# Minibinder mutants against a Bola-like protein

The target was a Bola-like protein from Viridiplantae.

Target sequence: MSAAAAAVPKGPIATSIQSKLQDALQPSSLSVQNDSHKHAGHSGNPSGAPDAETHFKVEIVSAAFDGKNAVQRHRMVYQLLQEEIDAGLHALALKTKTPAEVGRQ

Starting binder sequence: MEWFGFEYKDPKSNRVFLMFFRRVKNGYRPFGLGVKPIESDVFLESFDREKYKKVILSSKDEAREFFLESAKEVLAQ

Predicted starting complex, target first:
């Protein structure tokens, strides 16, 4: 829990995304990664600030996705994260899998 | 919440496109545009707020046309 010296600390948007997805989807695996620094100086992150929260990569493994296609899965995630998206997310790389699907990969 | 989505698979470009629309006061506003190669597990979604906050579609048919034009625009890049 105290690995902050090697990485940029989680900001409020990343913390909210983590918490909402954990609570609603009860994932067996969840990765929320702030990739904004990789886009420093681009339209989504023009300042290049180390605490910018404009680009995220989110990977979710949850049984809640069982029987749902990509549209349905994305709807579930985007409905949960509407506030964060409205607050200023520029881009989201989203991977949604079930535990069974991860076992095949 | 009142919203809906469209999906379009384009075999020629090996891409799948996805866009959701939210109900607003005077119609439907696009949420973002998702794109992936057909066999990819990862949608890349762009939430271009400046572009989309100016767009309100008066019907679901107009929203579908907007989606297809947006996908076509990406394909032209």
């Amino acid at each position: 829990m105290s690995a902050a010296a090697a990485a940029v600390p989680k900001g409020p948007i990343a913390t909210s995304i983590q918490s909402k997805l954990q609570d609603a989807l009860q994932p067996s695996s969840l990765s929320v990664q702030n990739d904004s620094h990789k886009h420093a100086g681009h339209s989504g992150n023009p300042s290049g600030a180390p605490d910018a929260e404009t680009h995220f990569k989110v990977e979710i493994v949850s049984a809640a996705f069982d029987g749902k296609n990509a549209v349905q899965r994305h709807r579930m995630v985007y409905q949960l994260l509407q506030e964060e998206i409205d607050a200023g997310l520029h881009a989201l790389a989203l991977k949604t899998k079930t535990p069974a699907e991860v076992g095949r990969q | 919440m009142e919203w809906f989505g469209f999906e379009y698979k384009d075999p020629k470009s090996n891409r799948v496109f996805l866009m959701f629309f939210r109900r607003v006061k005077n119609g439907y506003r696009p949420f973002g545009l998702g794109v992936k190669p057909i066999e990819s597990d990862v949608f890349l979604e762009s939430f271009d707020r400046e572009k989309y906050k100016k767009v309100i579609l008066s019907s679901k048919d107009e929203a579908r046309e907007f989606f297809l034009e947006s996908a076509k625009e990406v394909l032209a890049q």

All structures and outcomes here came from computational prediction, and none was measured in an experiment.

## F43D

F43D weakened the modelled interaction relative to the starting binder, which served as the template. On the binder's fourth strand, F43 had rested against target H74 and shared a backbone hydrogen bond with target L94. The mutant could not be placed reliably on the target, possibly because a charged carboxylate was costly to bury beside the paired strands.

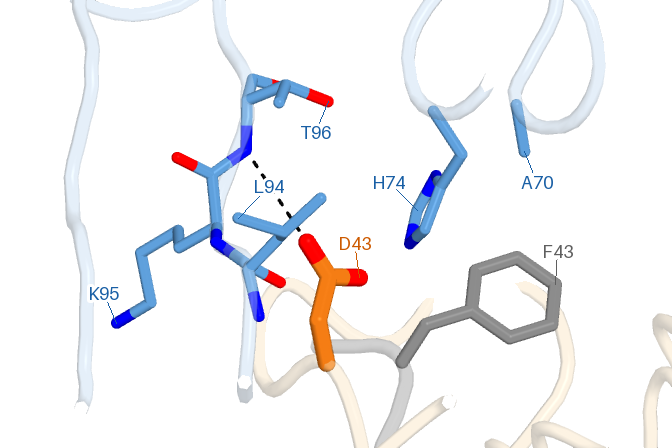
F43D near target H74, L94 and K95, with the old side chain in gray, the new one in orange and target residues in blue. Here and below, any dashes link polar atoms that lie close in one sampled model; a bond that most other predictions lack is treated as absent in the text.

## L18K

With L18K, predicted binding stayed about the same, and the mutation was not kept. The leucine, on the second strand, had touched target V71 and H74. Lysine retained H74 and added a hydrogen bond to target Y78, while both it and binder E7 lost contact with V71. These changes may have offset each other.

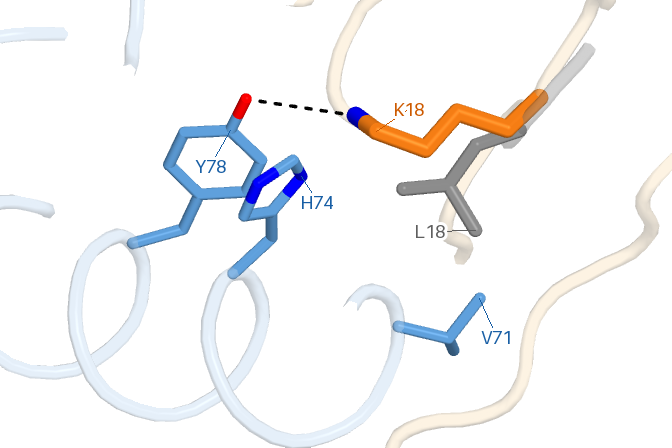
L18K beside target V71, H74 and Y78.

## G5Y

The G5Y mutant had a weaker modelled interaction than the template. G5, on the binder's first strand, had made no consistent target contact, and the tyrosine version gave no dependable bound arrangement. There may have been too little room for a large ring.

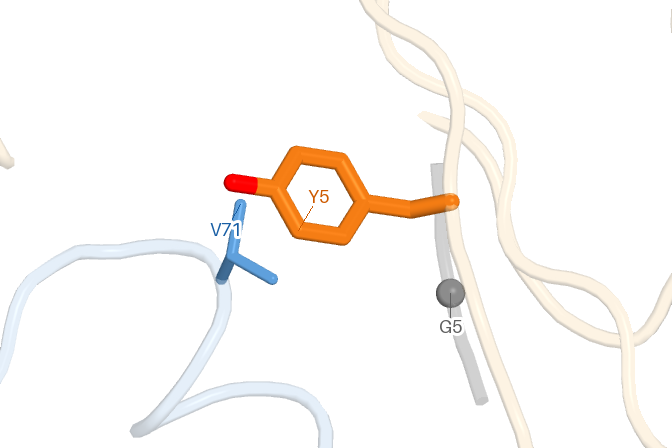
G5Y with target V71.

## E45Y

E45Y made the modelled interaction much stronger, and this mutant became the template. On the fourth strand, glutamate had lain against target Y78 and hydrogen-bonded to it. Tyrosine kept the Y78 contact and the backbone bond to target L92, hydrogen-bonded to target H74, and packed against H74, L92 and L94.

The ring probably suited this largely nonpolar patch better than a carboxylate, while its hydroxyl offered the histidine a polar partner. The gain came despite lost contacts between binder E7 and target V71, and between binder L18 and target H74.

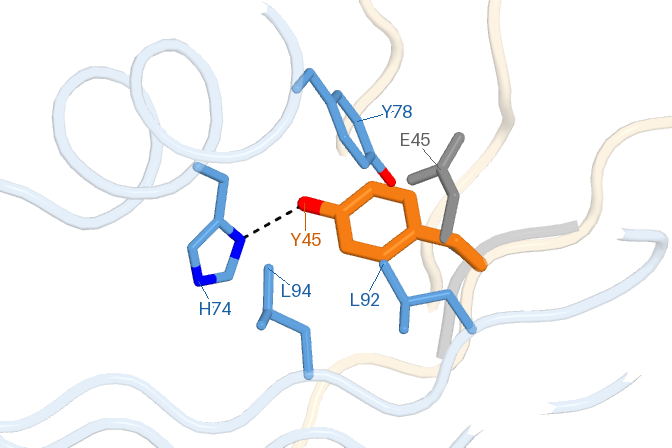
E45Y among target H74, Y78, L92 and L94.

## L44H on the E45Y template

L44H left the modelled interaction essentially unchanged, so leucine stayed. Binder L44, on the fourth strand, had packed against target A93, whereas histidine only grazed L92 and A93. That small hydrophobic contact apparently contributed little.

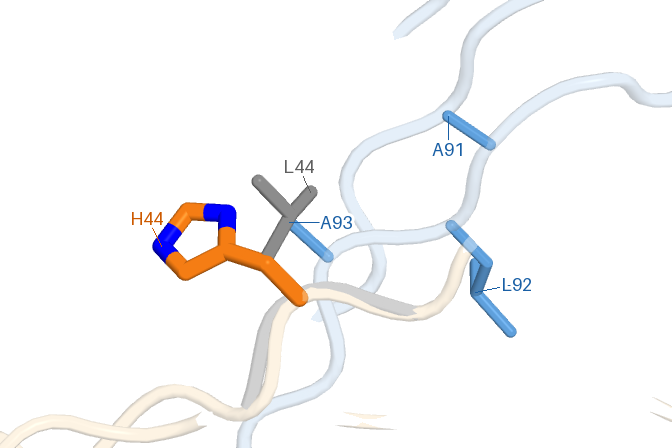
L44H alongside target A91, L92 and A93.

## F43V

Predicted binding held steady with F43V, and the template kept phenylalanine. Valine preserved both the contact with target H74 and the backbone bond to target L94. Set beside the aspartate result on the earlier template, this suggested that nonpolar character or a preference for strand geometry mattered more here than an aromatic ring.

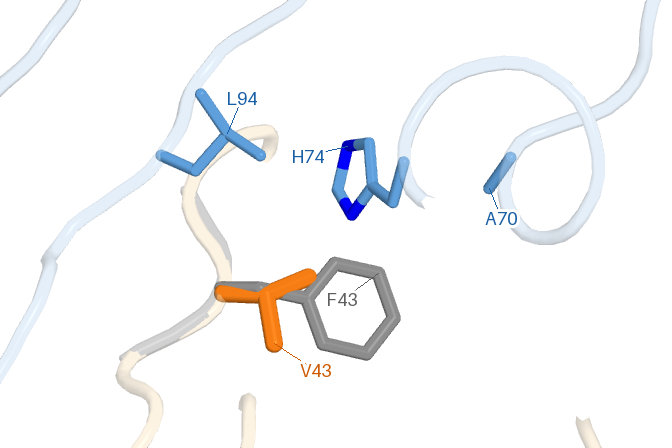
F43V near target A70, H74 and L94.

## F47A

The modelled interaction became much weaker with F47A. From the loop after the fourth strand, binder F47 had reached target Y78, I85, L89, H90, A91 and L92. Alanine kept only H90, including the backbone hydrogen bond, and binder Y45 also stopped packing against target H74.

The likely cause was an emptied hydrophobic pocket. New contacts elsewhere, from binder W3 to target Q82 and from binder E7 to target V71, did not make up the loss.

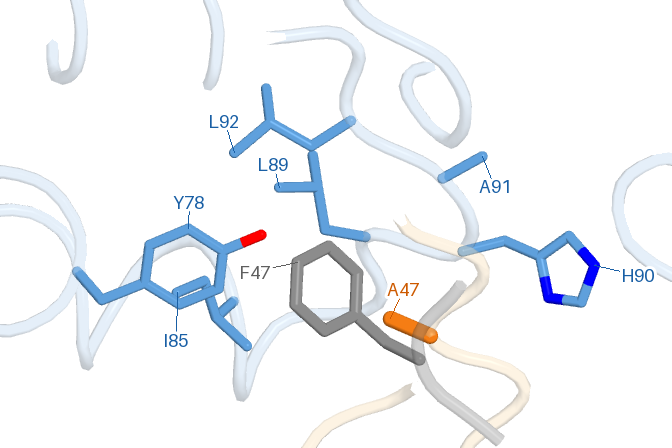
F47A with target Y78, I85, L89, H90, A91 and L92.

## G5L

G5L gave a weaker modelled interaction. Glycine had only brushed target V71 in this template, and leucine made fuller contact with it, but binder F20 lost its packing against target V71, H74 and R75. Together with G5Y, this suggested that a bulky residue at position 5 crowded the space that F20 needed on the neighboring strand.

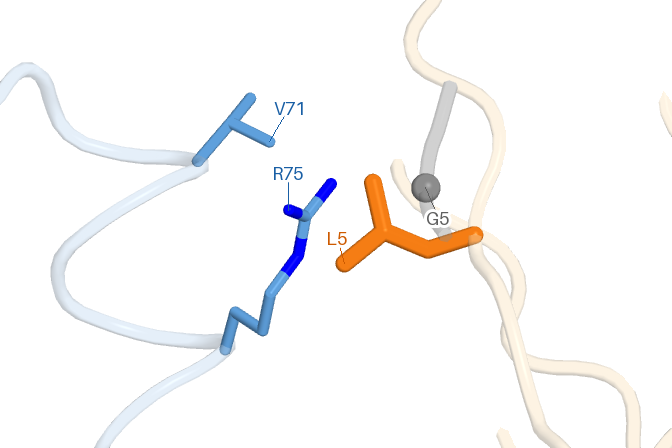
G5L beside target V71 and R75.

## F20R

F20R greatly weakened the modelled interaction. The phenylalanine, on the second strand, had lain across V71, H74, R75 and Y78 of the target helix, and no trustworthy complex emerged with arginine. Losing the ring probably removed central hydrophobic packing, and a positive charge close to target R75 may have added to the cost.

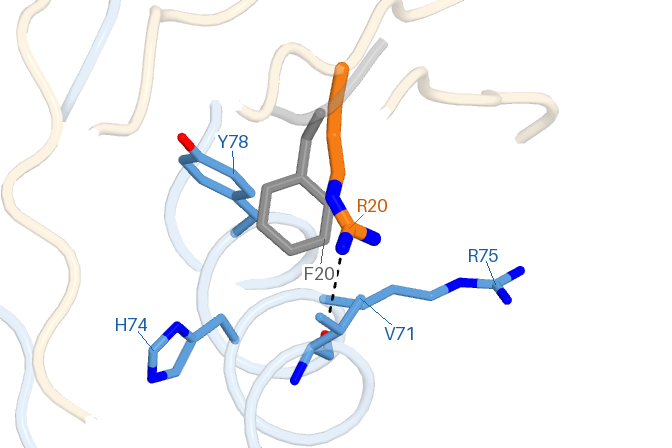
F20R facing target V71, H74, R75 and Y78.

## F66Y

The modelled interaction grew stronger with F66Y, which joined E45Y in the template. Position 66 lay in the binder's second helix, where neither residue made consistent contact with the target. The contacts did not explain the gain.

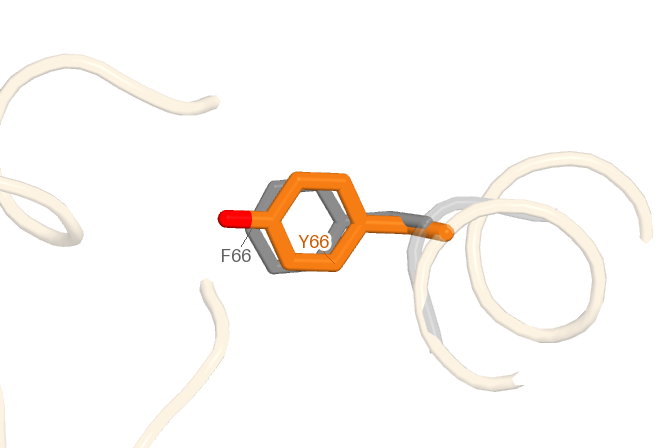
F66Y, with no target residue near enough to be drawn.

## W3I

W3I strengthened the modelled interaction and was carried forward, making the template W3I+E45Y+F66Y. On the first strand, tryptophan had touched target R75, Y78, Q79 and Q82, and isoleucine kept all but Y78. Binder M1 gained a backbone hydrogen bond to target Q79, while binder Y45 lost its packing against target L92. A smaller, strand-favoring side chain may have let the binder's N-terminus settle better against the target helix.

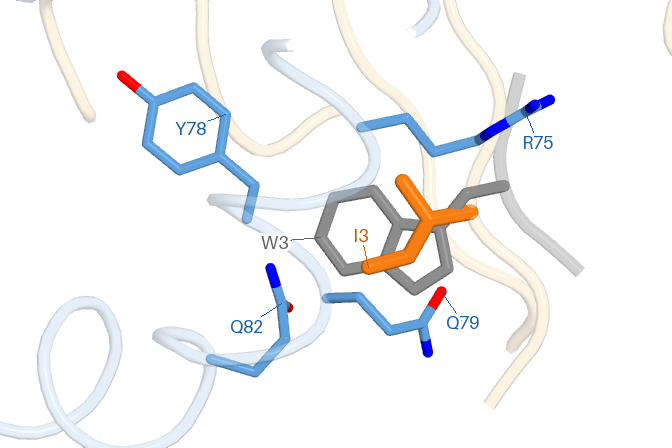
W3I next to target R75, Y78, Q79 and Q82.

## R49K

R49K made little difference to predicted binding and was not adopted. In the binder's first helix, arginine had leaned against target D86, and lysine instead hydrogen-bonded to that residue's backbone. Both kept a positive charge near the aspartate, which may have made them interchangeable.

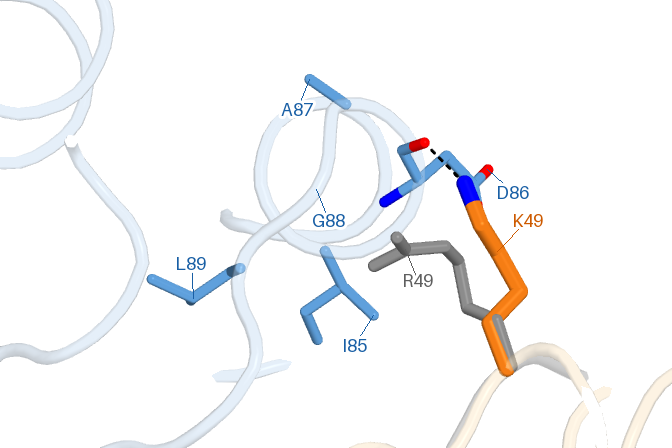
R49K near target I85, D86, A87, G88 and L89.

## L44H on the W3I+E45Y+F66Y template

On this template, L44H again had no clear effect on the modelled interaction and was left out. As before, leucine's packing against target A93 gave way to glancing contacts with target L92 and A93, supporting the view that this side chain played a minor part.

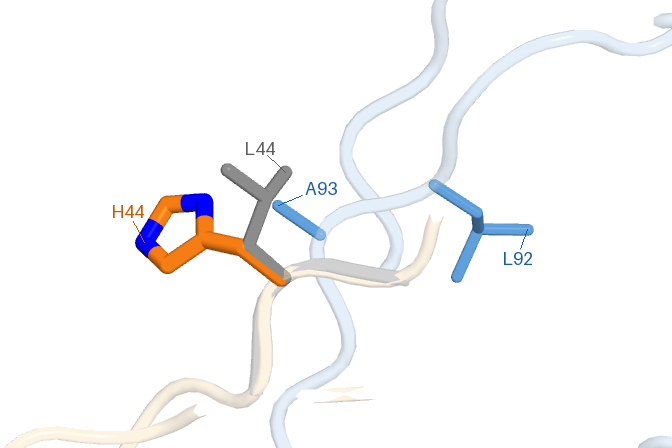
L44H beside target L92 and A93.

## F47Q

A weaker modelled interaction followed from F47Q. Glutamine retained contact with target I85 and H90, along with the backbone pairing to H90, but lost Y78, L89, A91 and L92. Several contacts shifted elsewhere, including the loss of binder F20's packing against target V71.

The drop was less severe than that of F47A, although the templates differed. Glutamine may have partly filled the pocket, with its polar amide a poor substitute for the ring.

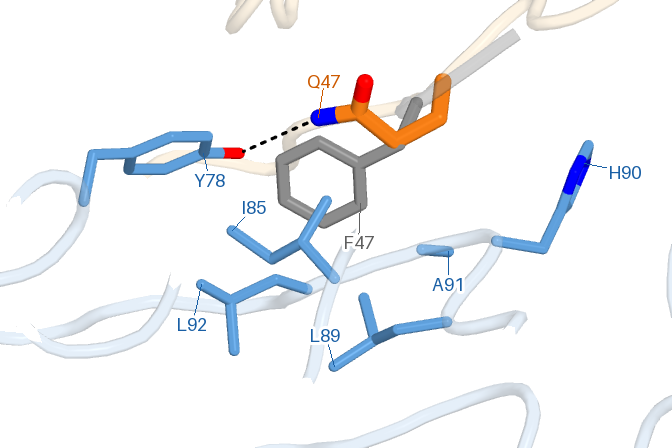
F47Q among target Y78, I85, L89, H90, A91 and L92.

## L18A

The L18A mutant roughly matched the template in predicted binding, and leucine was retained. Binder L18 had touched target A70 and H74 in this template. Alanine made no lasting contact, while binder E7 regained target V71. As with L18K, the result suggested that position 18 was peripheral.

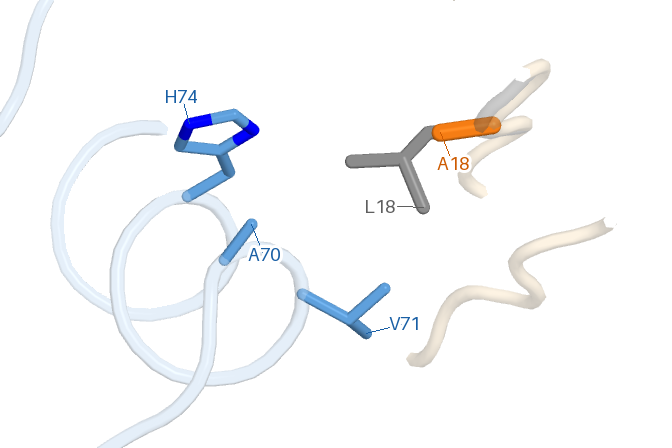
L18A near target A70, V71 and H74.

## V42N

V42N left the modelled interaction about as strong as before and was not carried forward. In the loop before the fourth strand, valine had contacted target A93 and K95, and asparagine kept only K95. Side-chain packing against A93 again appeared dispensable.

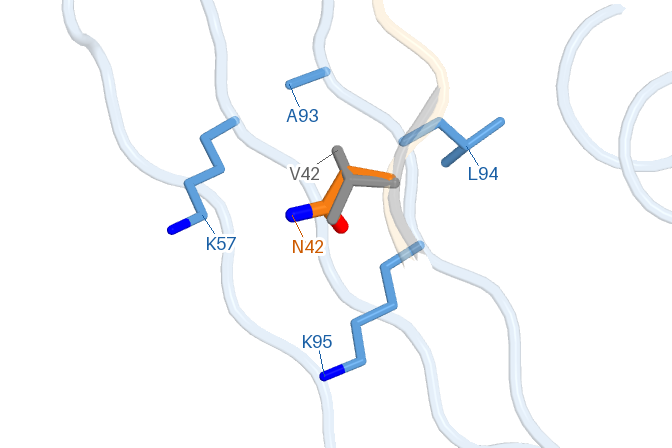
V42N with target K57, A93, L94 and K95.

## W3I+E45Y+F66Y

The best design overall was W3I+E45Y+F66Y. Its interface was predicted with confidence, and its modelled interaction was much stronger than that of the starting binder.

Final binder sequence: MEIFGFEYKDPKSNRVFLMFFRRVKNGYRPFGLGVKPIESDVFLYSFDREKYKKVILSSKDEAREYFLESAKEVLAQ

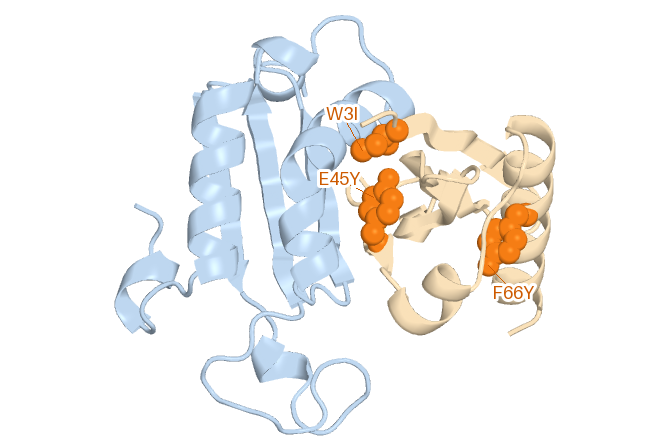
The whole final complex, with the target in pale blue, the binder in pale orange and the side chains from W3I+E45Y+F66Y as orange spheres.

The predictions favored a binder that paired its fourth strand and the following loop with the target backbone at H90, L92 and L94, and set three aromatic side chains around target Y78. Binder F20 covered the target helix, F47 filled the pocket toward target I85 and L89, and Y45 combined packing with a hydrogen bond to target H74. Salt bridges from binder R22 to target D86 and from binder D41 to target K97 flanked these contacts, but neither they nor the packing of binder F31 were tested.

Elsewhere on the binder, the predictions preferred isoleucine to tryptophan at position 3, glycine at 5 and, for unclear reasons, tyrosine at 66. Position 43 accepted either phenylalanine or valine, and positions 18, 42, 44 and 49 tolerated the substitutions tried. The changes to avoid, as modelled, were bulk at position 5, loss of the ring at 47, and charged residues in the nonpolar center: arginine at 20, aspartate at 43 or glutamate at 45.